# Nanobody designs against an Fe-S metabolism associated domain-containing protein

The target was an Fe-S metabolism associated domain-containing protein from Alphaproteobacteria.

Target sequence: MTDRPAISDLQEELIDDFALFDDWMDRYRYIIQMGDALPALSAEEMVDGNLLKGCQSQVWLLRGRSDEGRVQLRGTSDAAIVRGLVALMLRVYDDQPAQDILDHPPRFIAEIGLDEHLSPTRKNGLASMVSAIMDEARSAL

Starting nanobody, numbered sequentially along the chain: QVQLQESGGGLVQAGGSLRLSCAVSGIAVRKYRLYWYRQAPGKQRELVAIIYLAGVTEYADSAKGRFTISRDNTKNTVYLQMDNLKPEDTAVYYCNARKRDTEYWGQGTQVTVSS

Structure prediction before any mutation:
């Protein structure tokens, strides 16, 4: 049995952490720190074939499957804030059953206020990340 | 009953290292923000390090680059790795777990750094 927490728990953890911050500067700092903790990708992984379409910043998203059919995600970006957004998504969805991903859209985004504070370009990039993750989950069924 | 039990303190020479452990029972560390504080004789208790629910860490200026907070959710334990210790790090170190309205403290472990 995997020790990976459920998607709903992972979203609640993020919501609870962000509830501590009154100031968007502190929230952005938290997001950037999450991105800084992402495992580095190799030069062989940071190729055009792994670039996510529809993002102004360069976002690499590697998508795979475990032997048990869990969706496995790795990623990074050349921009600190966007790399943090990648880290948020991976925190919630990496190594999760495909059906669970499809059943649990990223409600935390609205709960922590990201959709009201991100620029339109960053919102579009985030939506592209969500779409790519959901597409991978659908293809894994 | 919730218990936070620190260990790993002791006497160490300046430049040395110690790893503090905080064994937790009665709550799951993964559901709490986890802190290390310290208190030197005659001084106020001060924050050393935080690990947030999602794993983000923050450090007091005095600890940055030398100390590392971590947790092991399987062992239900919080750690503080302390490297390049200085005499001014001498204090009782406390672990602390917080959630909204709930706060738990350990009893503390003494760290003494000799010249």
């Amino acid at each position: 049995m995997t020790d990976r927490p459920a998607i709903s728990d992972l979203q609640e953890e993020l919501i609870d952490d962000f509830a501590l911050f009154d100031d968007w500067m502190d929230r952005y700092r938290y997001i950037i720190q999450m991105g800084d903790a992402l495992p580095a990708l190799s030069a062989e992984e940071m190729v055009d074939g792994n670039l996510l379409k529809g993002c102004q910043s360069q976002v690499w998203l590697l998508r795979g499957r475990s032997d048990e059919g869990r969706v496995q995600l790795r990623g990074t970006s050349d921009a600190a804030i966007v790399r943090g957004l990648v880290a948020l998504m991976l925190r919630v969805y990496d190594d999760q059953p495909a059906q669970d991903i499809l059943d649990h859209p990223p409600r935390f985004i609205a709960e922590i206020g990201l959709d009201e504070h991100l620029s339109p370009t960053r919102k579009n990039g985030l939506a592209s990340m969500v779409s790519a993750i959901m597409d991978e989950a659908r293809s894994a069924l | 009953q919730v218990q936070l039990q620190e260990s790993g303190g002791g006497l160490v020479q300046a430049g040395g290292s110690l790893r503090l452990s905080c064994a937790v029972s009665g709550i799951a560390v993964r559901k709490y923000r986890l802190y290390w504080y310290r208190q030197a004789p005659g001084k106020q208790r001060e924050l050393v390090a935080i690990i947030y629910l999602a794993g983000v860490t923050e450090y007091a200026d005095s600890a940055k680059g030398r100390f590392t907070i971590s947790r092991d959710n399987t062992k239900n334990t919080v750690y503080l790795q302390m490297d390049n210790l200085k005499p001014e790090d001498t204090a009782v170190y406390y672990c602390n777990a917080r959630k909204r309205d709930t706060e738990y403290w350990g009893q503390g472990t003494q760290v003494t750094v000799s010249s």

All structures and effects on binding described here were computed, not measured.

## L53N/V56M

In the starting nanobody, the first baseline, CDR2 residue L53 packed against target E13, D16 and D17, and V56 against target Y30, Q33 and M34. With both mutated, predicted binding was weaker. N53 formed hydrogen bonds to target E13 and D17 but left D16, while M56 exchanged M34 for F21. The polar bonds may not have compensated for the altered packing.

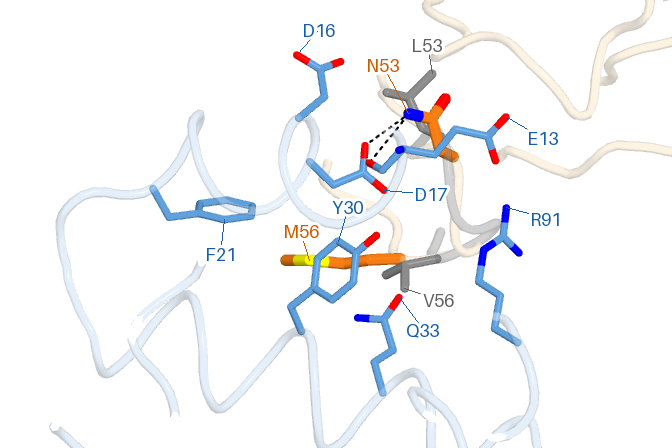
L53N/V56M near target E13, D17, F21 and Y30, with old side chains gray, new ones orange and target residues blue. In every panel, a dashed line is a polar contact in that particular model; the description keeps to bonds found in a majority of the models.

## Y52T/R100K

Binder Y52 (CDR2) lay against target D17, L20, F21 and Y30, and R100 (CDR3) formed a salt bridge with target D16. The pair was predicted to be strongly deleterious, and no reliable complex emerged. Lysine preserves the positive charge, so losing the broad aromatic ring was the likelier cause.

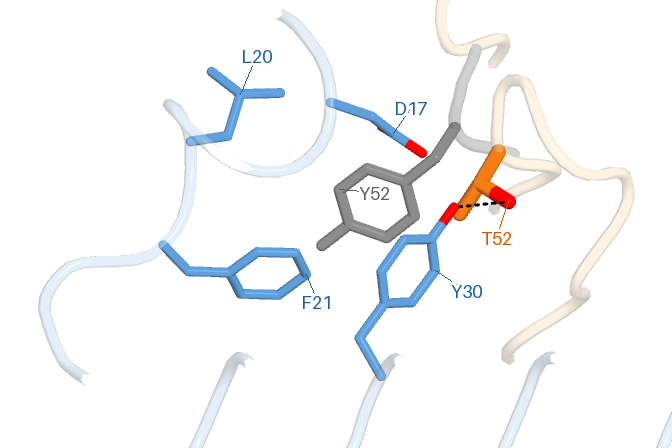
Y52T with target D17, L20, F21 and Y30.

## R33L/T57R

Binder R33 (CDR1) rested on target L20, while T57 (CDR2) only grazed target Q33. Together, the mutations were predicted to be roughly neutral and were not kept. L33 still met target L20, and R57 found no lasting partner, suggesting that this contact did not require arginine at position 33.

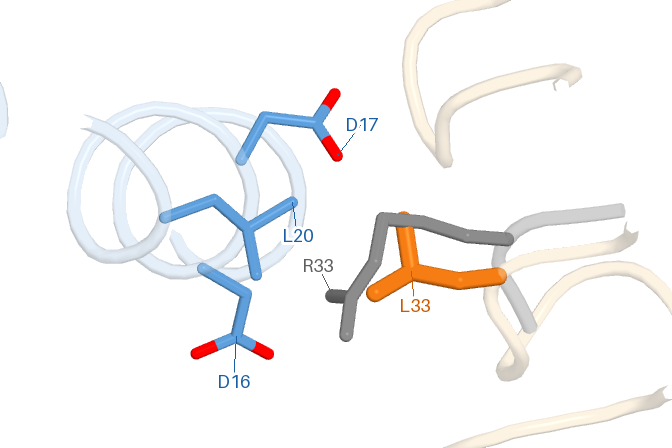
R33L with target D16, D17 and L20.

## Y52K/A54Y

These mutations replaced the CDR2 ring that contacted target D17, L20, F21 and Y30, together with A54, whose backbone hydrogen-bonded to target D17. Predicted binding was much weaker, and the binder's placement was uncertain. Lysine probably suited the largely hydrophobic patch poorly, and tyrosine may have been too bulky at position 54.

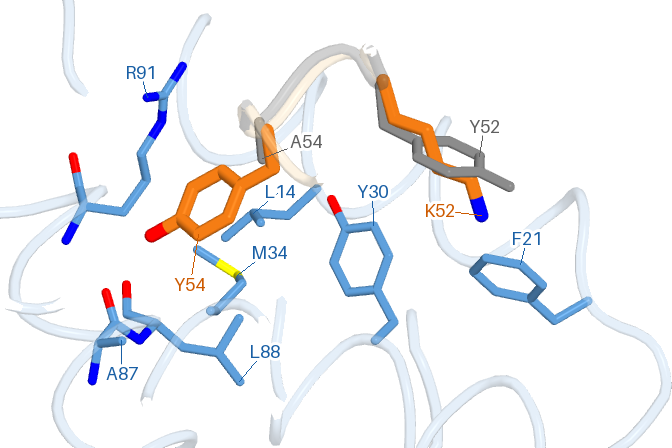
Y52K/A54Y laid onto the baseline pose, near target L14, F21, Y30, M34 and R91.

## R33L/A54K

Here the binder's L20 contact, R33, was mutated along with A54, a backbone partner of target D17. The design was predicted to bind far more weakly and had no dependable docked structure. Because R33L had been tolerated alongside T57R, suspicion fell on K54, which may have crowded the interface and brought positive charge near target R91.

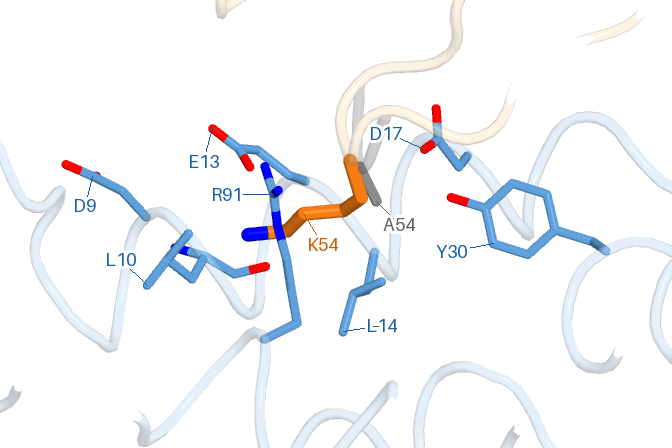
A54K laid onto the baseline pose, near target E13, L14, D17, Y30 and R91.

## L53K/R100K

Lysines replaced binder L53, which packed on target E13, D16 and D17, and R100, the salt-bridge partner of D16. This was predicted to impair binding, and the complex could not be modelled with confidence. Positive charge alone was apparently insufficient for this acidic helix, although neither mutation was tested separately.

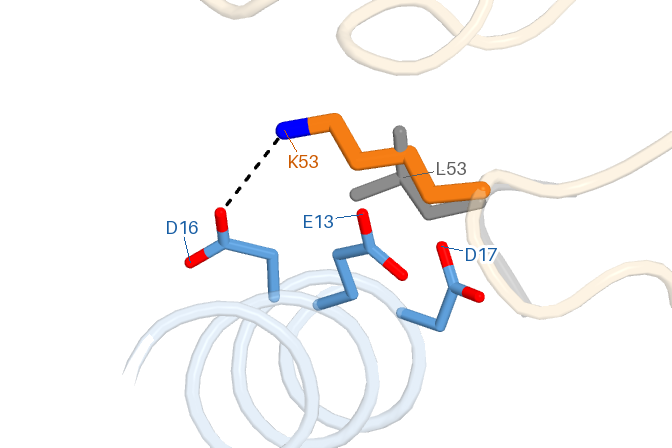
L53K with target E13, D16 and D17.

## Y52I

This design changed only the CDR2 tyrosine lying against target D17, L20, F21 and Y30. It was predicted to be highly deleterious and yielded no convincing binding mode. Isoleucine is hydrophobic but lacks a flat ring, so the patch appeared to need aromatic size and shape.

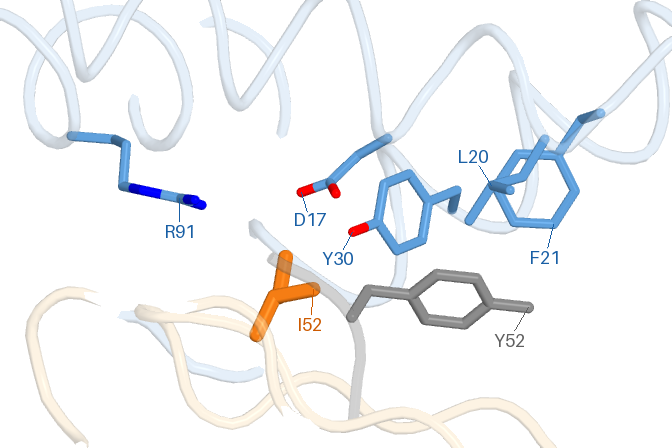
Y52I with target D17, L20, F21, Y30 and R91.

## A54E/V56L

In the baseline, the A54 backbone bonded to target D17, and V56 sat against target Y30, Q33 and M34. The double mutant was predicted to bind much more weakly, with no well-defined pose. Glutamate may have been repelled by target D17, and either larger side chain could have disturbed the fit of CDR2.

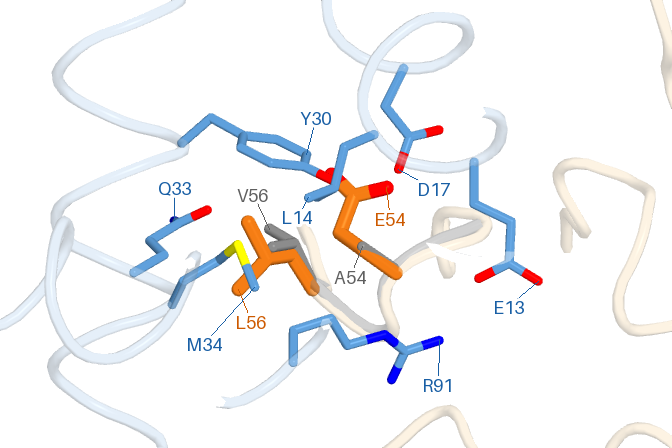
A54E/V56L laid onto the baseline pose, near target D17, Y30, Q33, M34 and R91.

## K99R/R100H

Within CDR3, K99 had no persistent target contact, whereas R100 paired with target D16. The combination was predicted to be beneficial and became the baseline. R99 also lacked a stable partner, and H100 only brushed D16, so the contacts did not explain the gain.

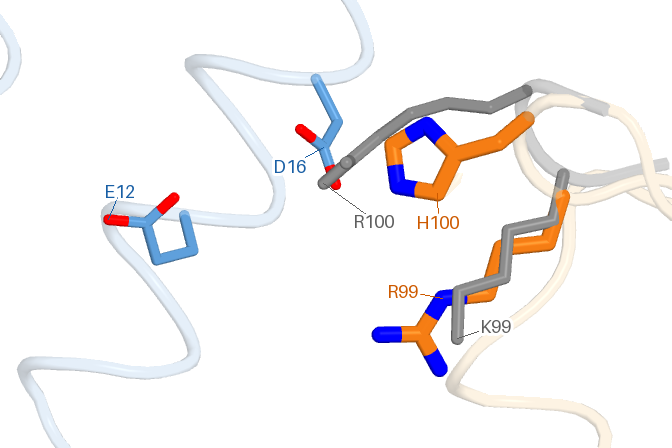
K99R/R100H with target E12 and D16.

## R33I

In the new baseline, binder R33 touched target L20 and formed a salt bridge with target D17. With isoleucine there, predicted binding was much stronger, and the mutation was carried forward.

I33 kept the L20 contact without the salt bridge. Elsewhere, binder T57 gained hydrogen bonds to target Q33 and R99 gained a salt bridge to target D16, while L53 stopped packing on D16. The compact, β-branched side chain may have let the neighboring loops settle more closely onto the target.

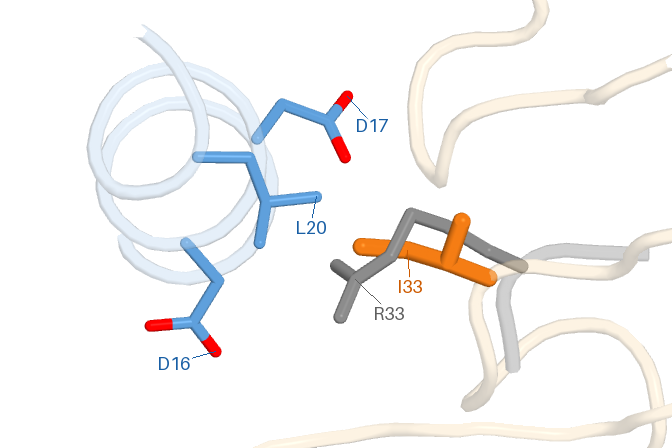
R33I with target D16, D17 and L20.

## Y52F/E58M

Binder Y52 still contacted target D17, L20, F21 and Y30, while E58, also in CDR2, made no consistent contact. These mutations were predicted to improve binding, and both joined the baseline. F52 preserved the ring's contacts, suggesting that the hydroxyl was dispensable. M58 reached target F21, R29 and Y30, plausibly extending the hydrophobic interface, though neither contribution was isolated.

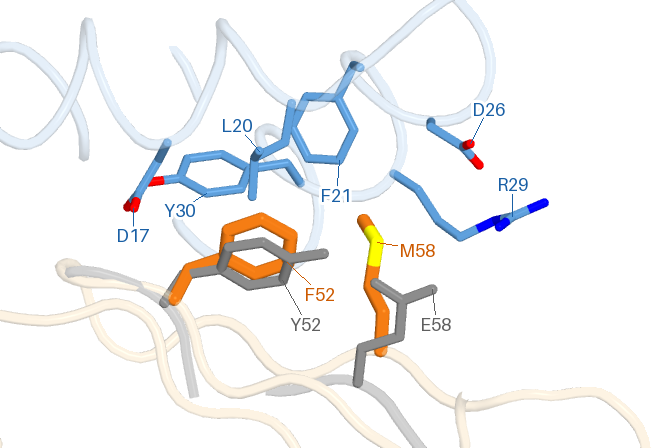
Y52F/E58M with target D17, L20, F21, R29 and Y30.

## I33L

Binder I33, which packed on target L20, was exchanged for its isomer. The design was predicted to bind far more weakly. L33 still touched L20, but binder A54 lost contact with target M34, and T57 lost a hydrogen bond to target Q33. Branching at position 33 therefore seemed to influence how CDR2 was seated, consistent with the absence of a gain from R33L/T57R.

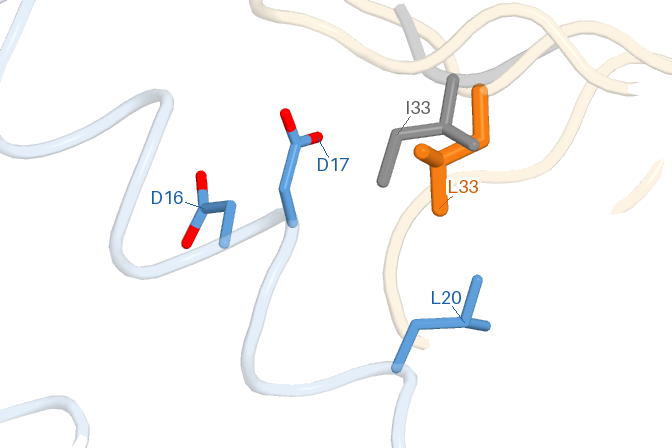
I33L with target D16, D17 and L20.

## I33E/V56M

This design altered binder I33, on target L20, and V56, on target Y30, Q33 and M34. The pair was predicted to impair binding severely. Both new residues kept those partners, but E33 placed a negative charge near target D17. Binder A54 gained a backbone hydrogen bond to target R91 but left M34, and T57 lost a hydrogen bond to target Q33. Repulsion and the loss of isoleucine's shape were plausible causes, and M56 may also have contributed.

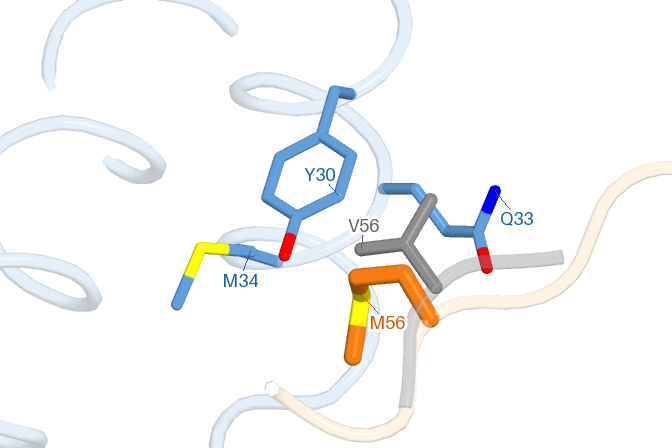
V56M with target Y30, Q33 and M34.

## V56T

Binder V56, packed against target Y30, Q33 and M34, was replaced by a polar residue of similar shape. The mutation was predicted to be deleterious. T56 retained Y30 and Q33, but neither it nor binder A54 still contacted M34. A hydroxyl was probably a poor substitute for a methyl group beside the target's methionine.

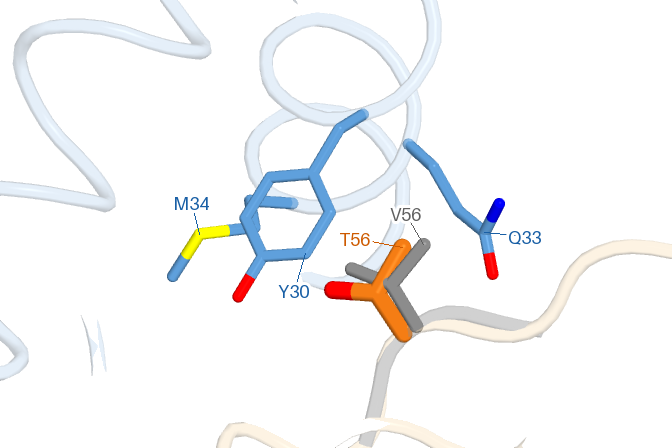
V56T with target Y30, Q33 and M34.

## R99K

Binder R99, by now salt-bridged to target D16, was returned to lysine. Predicted binding was weaker. K99 made no sustained contact, binder T57 lost its hydrogen bonds to target Q33, and A54 separated from target M34. Arginine's longer reach and broader charged group likely held D16 in a way that charge alone could not.

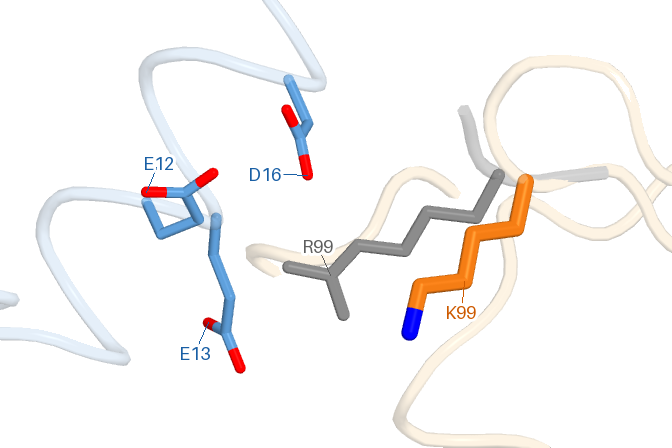
R99K with target E12, E13 and D16.

## Final design

The best design overall carried R33I/Y52F/E58M/K99R/R100H. It was predicted to bind far more tightly than the starting nanobody, and its interface was modelled with confidence.

Final sequence: QVQLQESGGGLVQAGGSLRLSCAVSGIAVRKYILYWYRQAPGKQRELVAIIFLAGVTMYADSAKGRFTISRDNTKNTVYLQMDNLKPEDTAVYYCNARRHDTEYWGQGTQVTVSS

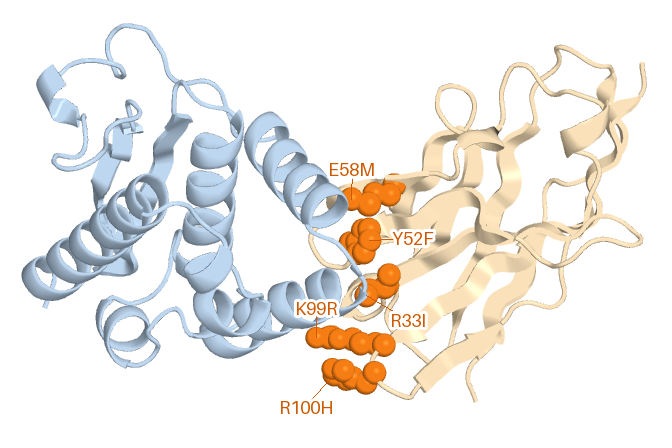
The final complex, with the target pale blue, the binder pale orange and side chains that differ from the start as orange spheres.

## What the predictions favored for this target

CDR2 carried most of the interface. The predictions favored an aromatic ring at binder position 52, against target L20, F21 and Y30, with methionine at 58 extending the packing to target R29. They favored keeping binder L53 against target E13 and D17, a small A54 with its backbone bonded to D17, a nonpolar V56 against target Y30 and M34, and T57 hydrogen-bonded to target Q33.

In CDR1, the preference over target L20 was specifically for isoleucine at position 33. In CDR3, it was for arginine at 99, salt-bridged to target D16. Binder H100 also packed on and hydrogen-bonded to D16 in the final model, although its effect was never isolated.

Single mutations argued against leucine at 33, isoleucine at 52, threonine at 56 and lysine at 99. With less certainty, because they came from paired mutations, the predictions also disfavored glutamate at 33, other non-aromatic residues at 52, asparagine or lysine at 53, bulky or charged residues at 54, larger residues at 56 and lysine at 100.